# Fitting a nanobody to a bacterial acetyltransferase

How can one binder cover greasy side chains while also satisfying the charges and backbone groups between them? That is the problem posed by this site on a putative GCN5-related N-acetyltransferase from Flavobacteriales, where phenylalanines and aliphatic residues lie among lysines and carboxylates.

Target sequence: MTIIPKKFSKLDIPIRVAWINDERINKSMSFSLPASIEATEAWFVNNIGNTKRADFSFFNEFGELIAMGGFTNINQQSQNAEFYIMVNPNMQGKGIGKQVSIWLFNYGFSVVKLNKIYLYTDDDNIKAYNIYEKAGFVLEGTLRQHHFRKNTWTNKRFYGLLRAEWNTKHWKKNIYNEV

Starting nanobody sequence: QVQLVESGGALVQPGGSLRLSCAASGFTIRDYVMRWYRQAPGKEREWVAAIGYDEDITTYEDSVKGRFTISRDDARNTVYLQMNSLKPEDTAVYYCAAVDPIKVSGDDPEKDVSHWGQGTQVTVSS

The two are predicted to dock like this:
Amino acid sequence: MTIIPKKFSKLDIPIRVAWINDERINKSMSFSLPASIEATEAWFVNNIGNTKRADFSFFNEFGELIAMGGFTNINQQSQNAEFYIMVNPNMQGKGIGKQVSIWLFNYGFSVVKLNKIYLYTDDDNIKAYNIYEKAGFVLEGTLRQHHFRKNTWTNKRFYGLLRAEWNTKHWKKNIYNEV
Amino acid sequence: QVQLVESGGALVQPGGSLRLSCAASGFTIRDYVMRWYRQAPGKEREWVAAIGYDEDITTYEDSVKGRFTISRDDARNTVYLQMNSLKPEDTAVYYCAAVDPIKVSGDDPEKDVSHWGQGTQVTVSS
């Protein structure tokens, strides 16, 4: 599948809002709900020039938006950042998450020059953490009752991936594209 | 009434150029992915080019890369296909298509089309 990365732009905001408000997306991610166009526009403006984030939109050969993702909390001194990804909720199970994640990990390690990429996932999100373990992420801890949703407290898993580990994994990419 | 109307189709010699236009009415193209398709006599309809709601996202079928350019003018509610270095195999009815990017399934791109135009005939012949 062809993926075309581009920096997140103001034009992507309506779709980002629709995805964040979609239960297939928000049940596995921590968002303030409901998302609004106005709040997302303010967020976008406030992030102009913000070097602690890198946000991307990914398109296919037919011009359809297939995923969004990137890095938050980029720490230049410690060379680490938090990874996130959202796959178009209508396009699940098509290998998009894997292809986009490979591009993002290569971008993070090669362009942002990160030493470590990390993420959190809910302890009951078996699909998500199995995917990240196959990608070579290492469980570093369980955060007890760290997430409140659906009137209950759930644990979160904290996973990390080091640059050196990525260079030796099956998922290692050939090249990356500029956005 | 939602409508896409193509224009600019003509008879041209090989090596010639045409510019197709697709004017939308009854909706605004601003939030839509816009595509061109074509259907030659006796063949299935095929995708030619796409332009995202973000106009920087343009893609082309391999046989037209470097010869065709898709563009959009959201203020005029119109999409264009500039066709250069035309060949006899470019002879087809050309269709404009609008795709709602929120509603796409990703299984069959043609079935995700929300609105089709009526088509305009392009003929490339000596």
């Amino acid at each position: 599948m062809t993926i075309i990365p581009k920096k997140f732009s103001k034009l992507d905001i309506p779709i980002r809002v629709a995805w964040i408000n979609d239960e297939r997306i928000n049940k596995s991610m921590s968002f303030s709900l409901p998302a609004s166009i106005e709040a997302t526009e303010a967020w976008f403006v406030n992030n102009i020039g913000n070097t602690k984030r890198a946000d991307f939109s990914f398109f296919n050969e037919f011009g359809e938006l297939i995923a969004m993702g990137g890095f938050t909390n980029i720490n230049q001194q410690s060379q680490n950042a938090e990874f996130y990804i959202m796959v178009n909720p209508n396009m699940q199970g098509k290998g998009i998450g894997k292809q986009v994640s490979i591009w993002l990990f290569n971008y993070g390690f090669s362009v942002v020059k990160l030493n470590k990429i990390y993420l959190y996932t809910d302890d009951d999100n078996i699909k998500a953490y199995n995917i990240y373990e196959k990608a070579g992420f290492v469980l570093e801890g369980t955060l007890r009752q760290h997430h409140f949703r659906k009137n209950t407290w759930t644990n979160k898993r904290f996973y990390g991936l080091l640059r050196a580990e990525w260079n030796t994994k099956h998922w290692k990419k050939n090249i990356y594209n500029e956005v | 009434q939602v409508q896409l109307v193509e224009s600019g189709g003509a008879l041209v010699q090989p090596g010639g150029s045409l510019r197709l236009s697709c004017a939308a009415s009854g909706f605004t193209i601003r939030d839509y992915v816009m595509r061109w398709y074509r259907q030659a006599p006796g063949k299935e309809r095929e995708w030619v080019a796409a332009i995202g709601y973000d106009e920087d996202i343009t893609t082309y079928e391999d046989s037209v890369k470097g010869r065709f350019t898709i563009s959009r003018d959201d203020a005029r509610n119109t999409v264009y296909l500039q066709m250069n270095s035309l060949k006899p195999e470019d002879t087809a009815v050309y269709y404009c298509a609008a795709v709602d990017p929120i509603k796409v399934s990703g299984d069959d791109p043609e079935k995700d089309v929300s609105h089709w135009g009526q088509g305009t005939q392009v003929t490339v012949s000596s």

Every structure and binding outcome here comes from computation, with nothing measured. Residues are numbered sequentially along each chain, not by an antibody scheme. Each design is compared with the baseline, the best design so far, and every change is in the binder.

## A50I

Ala50 in CDR2 rests against the target's Phe62. True or false: the A50I design is predicted to bind less tightly than the baseline.

Prediction: True, far less tightly. No reliable pose emerges, possibly because a branched side chain crowds the target's ring.

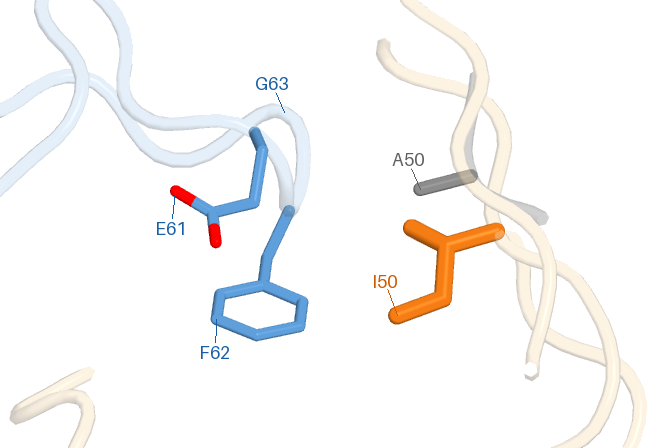
A50I near target Glu61, Phe62 and Gly63, with the old side chain gray, the new one orange and target residues blue. Throughout, dashed lines are the polar contacts of just the one model drawn; the text follows the consensus of the predictions, so the two can differ.

## G106N

Gly106 in CDR3 grazes the target's Glu64, Met91 and Lys94. Should you expect G106N to leave predicted binding intact, or alter it?

Prediction: Alter it, much for the worse. The binder's placement becomes uncertain. The loop may need a backbone shape that glycine adopts most easily.

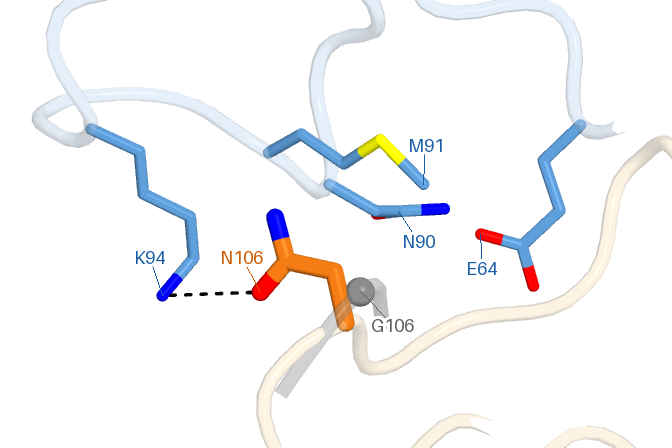
G106N with target Glu64, Asn90, Met91 and Lys94.

## I102W

Ile102 in CDR3 lies against the target's helical Ile15 and Ala18, and its backbone hydrogen-bonds to target Asn90. Judge the I102W design: does predicted binding drop?

Prediction: Yes, it drops sharply. The complex cannot be modelled with confidence, perhaps because an indole is too broad to fit beside the helix.

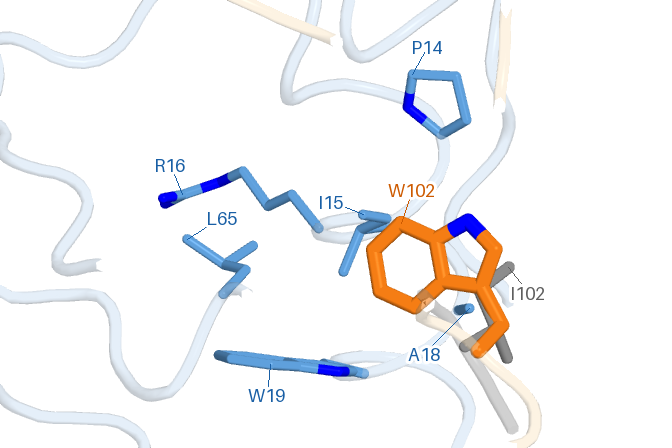
I102W laid onto the baseline's pose, with target residues including Ile15, Ala18 and Trp19.

## V33W

Val33 in CDR1 sits against the target's Gly63. Is the V33W design predicted to be a stronger binder than the baseline?

Prediction: No, much weaker. No dependable arrangement is found. The target's glycine allows a close approach, which tryptophan probably obstructs.

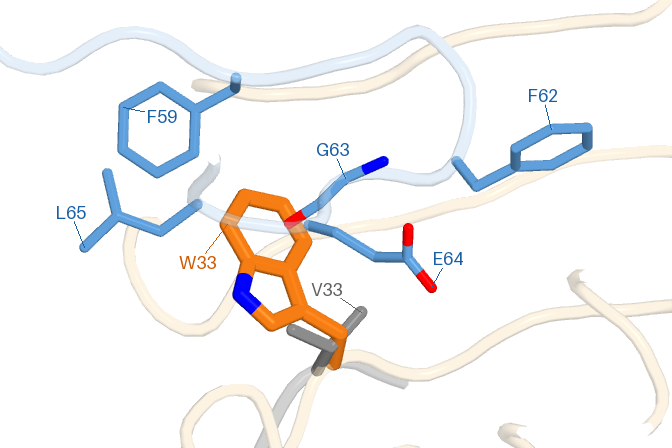
V33W with target Phe59 and Phe62 through Leu65.

## I57Q

Ile57 in CDR2 contacts the target's Lys6 and Phe59. Which direction does predicted binding move with I57Q?

Prediction: Steeply downward. The pose is unresolved, but a polar amide is plausibly a poor cover for an aromatic ring and lysine's hydrocarbon stem.

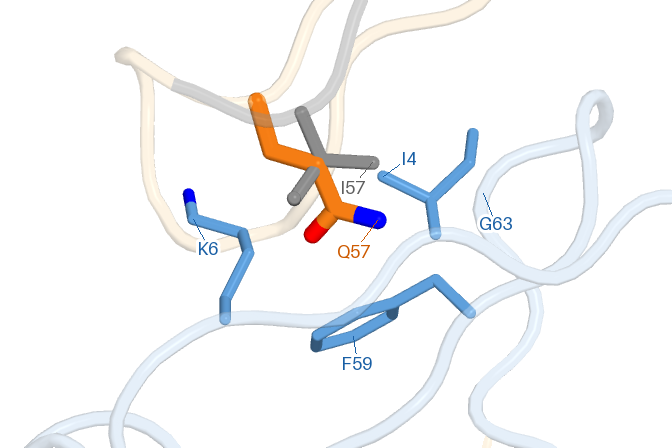
I57Q with target Ile4, Lys6, Phe59 and Gly63.

## P109F

Pro109 in CDR3 leans on the target's Phe62. True or false: P109F weakens predicted binding.

Prediction: True, and severely. There is no trustworthy pose to inspect. Phenylalanine may both crowd the target's ring and remove proline's restraint on the binder loop.

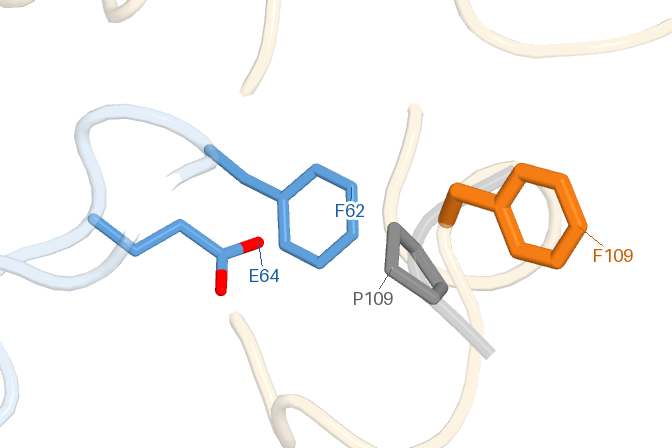
P109F with target Phe62 and Glu64.

## S105Y

Ser105 in CDR3 only brushes the target's Asn90, Met91 and Lys94. Should you expect S105Y to preserve modelled binding, or shift it?

Prediction: Shift it, greatly for the worse. The binder finds no convincing position, suggesting that a rigid, bulky ring fits badly even where contact is light.

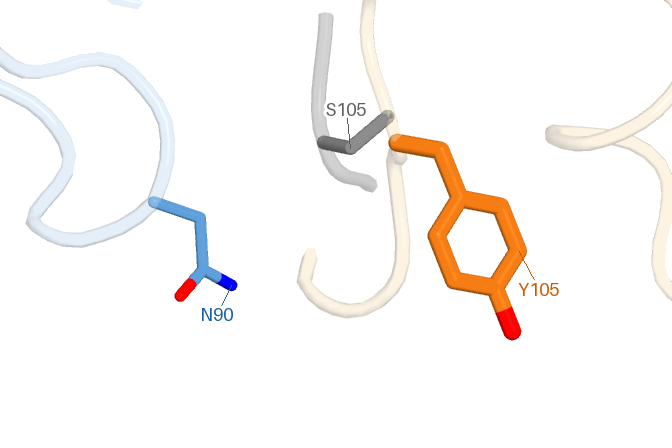
S105Y laid onto the baseline's pose, beside target Asn90.

## G52A

Gly52 in CDR2 scarcely reaches the target's Gly63. Judge the G52A design: does computed binding drop?

Prediction: No, it climbs substantially. Ala52 settles against target Phe59 and Gly63, so its methyl group probably fills a small gap. G52A is carried forward into the baseline.

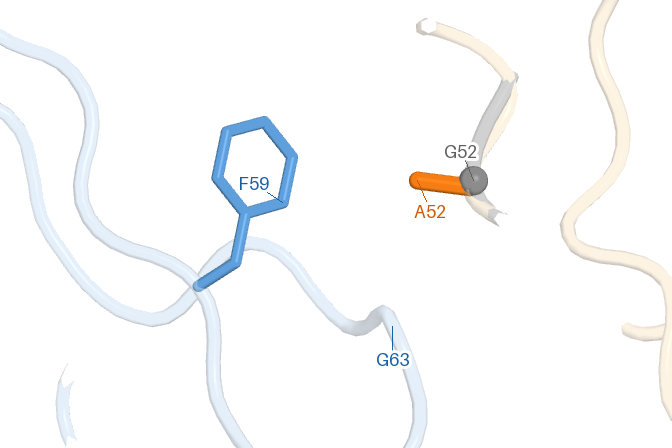
G52A with target Phe59 and Gly63.

## T59V

The binder's Thr59, in CDR2, touches target Glu61 and hydrogen-bonds to its backbone. Is the T59V design expected to be a stronger binder than the baseline?

Prediction: No, far weaker, and without a credible pose. Valine has nearly threonine's shape but no hydroxyl, which points to the hydrogen bond as the likely loss.

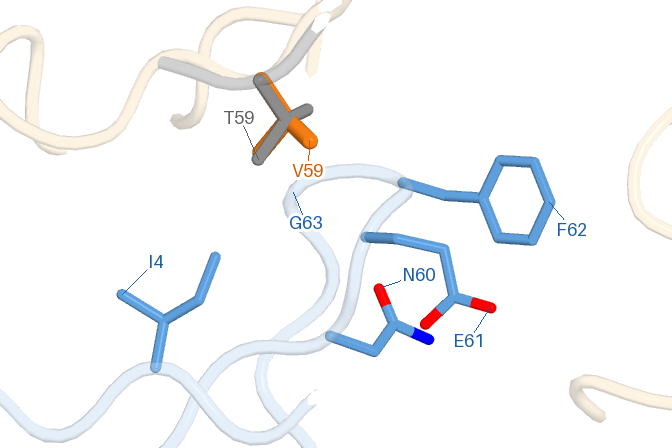
T59V with target Ile4 and Asn60 through Gly63.

## I102L

In the current baseline, Ile102's only clear contact is its backbone hydrogen bond to target Asn90. Which direction does modelled binding move with I102L?

Prediction: Upward. Leu102 keeps that bond and meets target Ile15 and Ala18. Branching farther from the backbone seems to suit the helix surface without adding bulk. I102L joins G52A in the baseline.

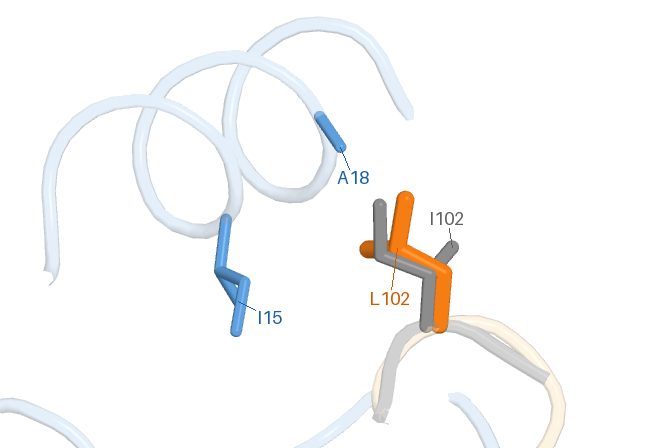
I102L with target Ile15 and Ala18.

## V33I

The binder's Val33 still rests on target Gly63. True or false: the V33I design is predicted to bind less tightly than the baseline.

Prediction: False; it is expected to bind more tightly. Ile33 reaches target Glu64 as well as Gly63, so one extra carbon apparently extends the contact without crowding it. The baseline now includes V33I.

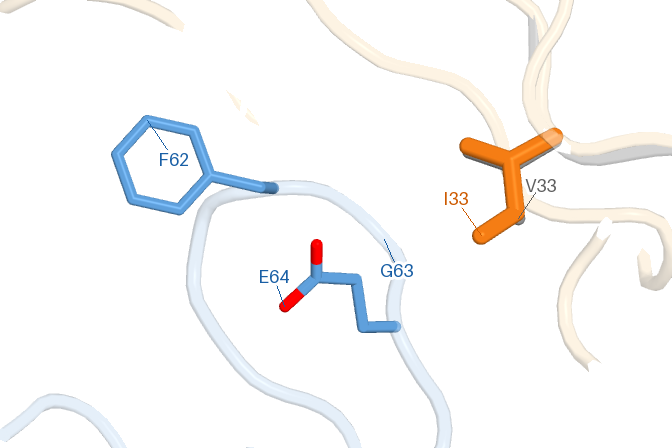
V33I with target Phe62, Gly63 and Glu64.

## G106D

The binder's Gly106 now skims target Met91 and Lys94. Should you expect G106D to leave computed binding intact, or alter it?

Prediction: Alter it, much for the worse. Asp106 contacts target Lys94 but forms no salt bridge. Together with G106N, this suggests a need for glycine's flexibility or small size.

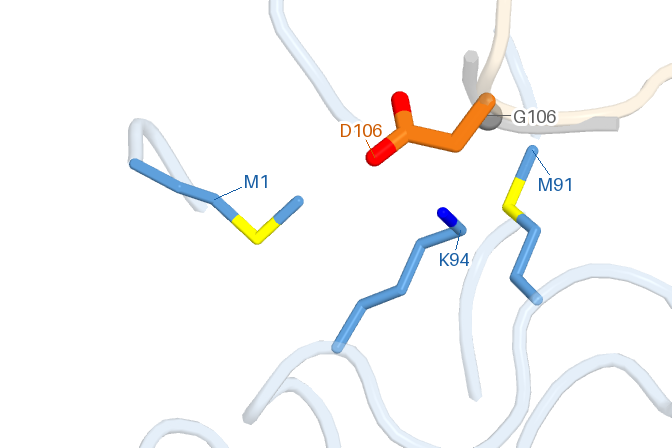
G106D with target Met1, Met91 and Lys94.

## S105E

The binder's Ser105 remains at the fringe of target Asn90, Met91 and Lys94. Judge the S105E design: does predicted binding drop?

Prediction: Yes, it drops. Glu105 makes the same faint contacts and does not pair with the lysine. The contacts alone do not explain the loss.

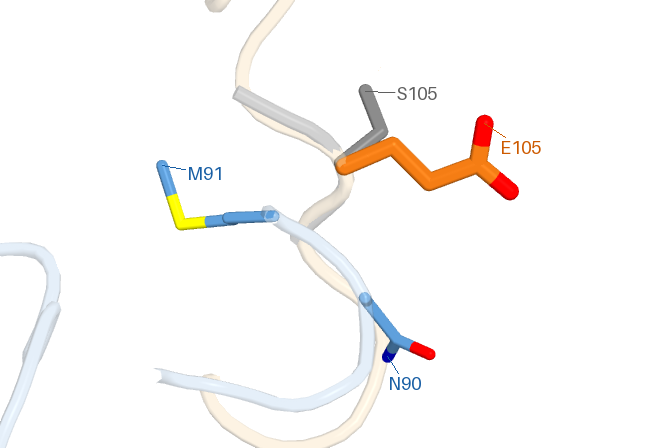
S105E with target Asn90 and Met91.

## A52H

The binder's Ala52 nestles against target Phe59 and Gly63. Is the A52H design a stronger predicted binder than the baseline?

Prediction: No, much weaker. His52 retains only the contact with target Phe59. In the binder's CDR3, Leu102 loses its hydrogen bond to target Asn90, and Val104 leaves target Met91. The polar ring may displace the binder, at a cost that outweighs separating binder Asp54 from the similarly charged target Asp12.

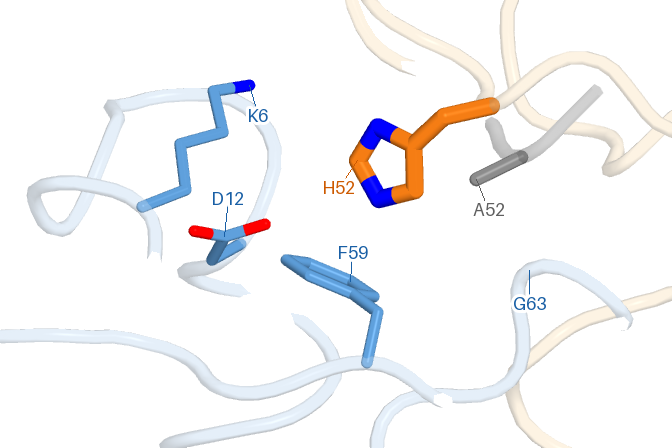
A52H with target Lys6, Asp12, Phe59 and Gly63.

## Y53N

Tyr53 in CDR2 contacts the target's Leu11, Asp12, Ile15 and Phe59, and hydrogen-bonds to that aspartate. Which direction does computed binding move with Y53N?

Prediction: Far downward. Asn53 merely grazes target Leu11 and Ile15, and a new contact between binder Asp54 and target Phe59 does not compensate. The short amide probably cannot replace the ring's surface or the hydroxyl's reach.

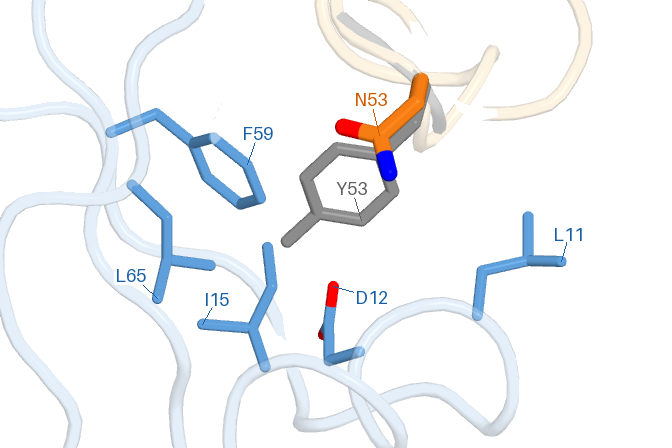
Y53N with target Leu11, Asp12, Ile15, Phe59 and Leu65.

## D112I

Asp112 in CDR3 lies near the target's Glu64, another negative charge. True or false: D112I weakens predicted binding.

Prediction: True, it weakens. Ile112 removes the like-charge pairing and hardly touches target Glu64. These contacts leave the decline unexplained, though aspartate might help shape the binder loop.

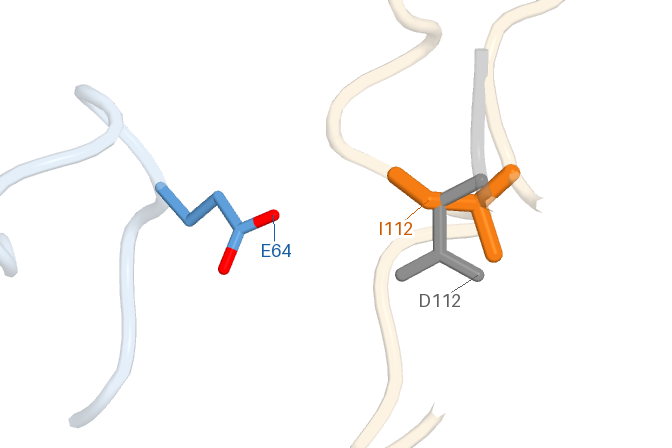
D112I with target Glu64.

## A52F

The baseline's Ala52 presents its methyl group to target Phe59 and Gly63. Should you expect A52F to preserve predicted binding, or shift it?

Prediction: Shift it, for the worse. Phe52 keeps both contacts and adds target Ile4, but packing is lost between binder Tyr53 and target Asp12, and between binder Asp56 and target Lys6. Binder Asp54 also parts from target Asp12. The ring probably unseats its neighbors, although its nonpolar surface may suit this spot better than histidine's does.

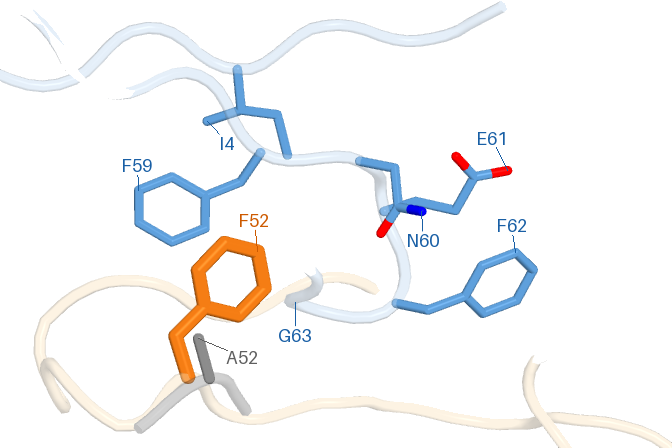
A52F with target Ile4 and Phe59 through Gly63.

## S105M

The binder's Ser105 makes only glancing contact with target Asn90, Met91 and Lys94. Judge the S105M design: does modelled binding drop?

Prediction: No, it holds about steady. Met105 lies against target Asn90 with no clear benefit. A flexible, neutral chain seems tolerable where tyrosine and glutamate are not. The baseline keeps serine.

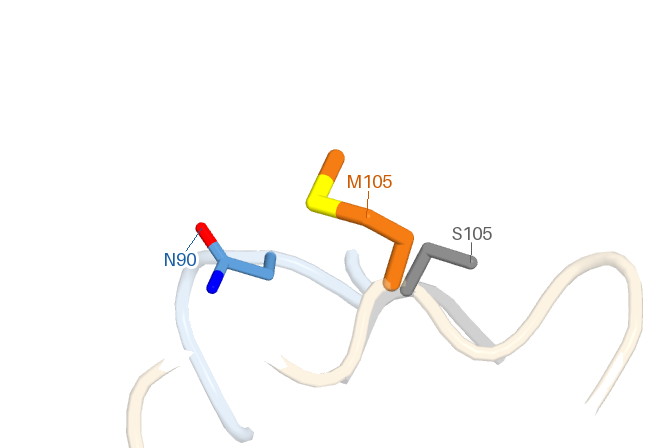
S105M with target Asn90.

## V33I/G52A/I102L

The best design overall carries V33I/G52A/I102L. Its interface is modelled with confidence, and its predicted binding is far better than that of the starting nanobody.

Final sequence: QVQLVESGGALVQPGGSLRLSCAASGFTIRDYIMRWYRQAPGKEREWVAAIAYDEDITTYEDSVKGRFTISRDDARNTVYLQMNSLKPEDTAVYYCAAVDPLKVSGDDPEKDVSHWGQGTQVTVSS

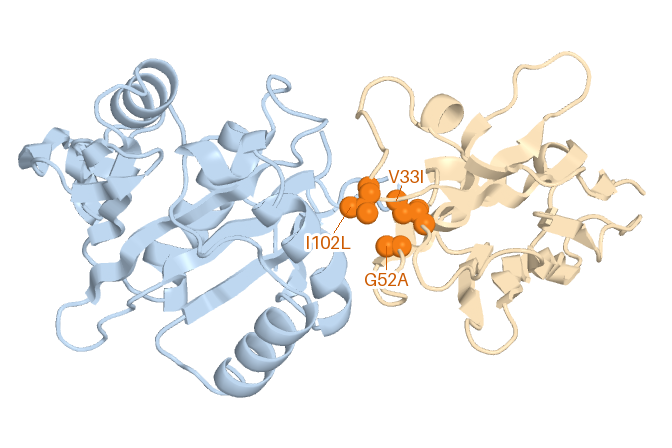
The whole final complex, with the target pale blue, the binder pale orange and the V33I/G52A/I102L side chains as orange spheres.

## What this target wants from a binder

The predictions favor a close fit around the target's Phe59 and its loop from Glu61 to Glu64. Binder Trp47, Ala50 and Pro109 surround target Phe62, while a methyl at binder position 52 and isoleucine at 33 cover target Gly63. Binder Thr59 and Arg35 hydrogen-bond to the loop's backbone, and the arginine also pairs with target Glu64.

Beyond that loop, they favor binder Tyr53 for its ring and hydroxyl, nonpolar Ile57 against target Phe59, and Leu102 against target Ile15. The backbones of binder Leu102 and Val104 hold target Asn90. Binder Asp54 and Asp56 pair with target Lys6, and binder Asp107 with target Lys94, although no change tests these salt bridges directly.

In the binder, the predictions disfavor rings at 33, 52, 102 and 105, extra bulk at 50 and 109, and negative charge at 105. They also favor keeping Gly106, Asp112 and the hydroxyl of Thr59. Every predicted gain comes from a small nonpolar adjustment: adding one carbon or moving one branch.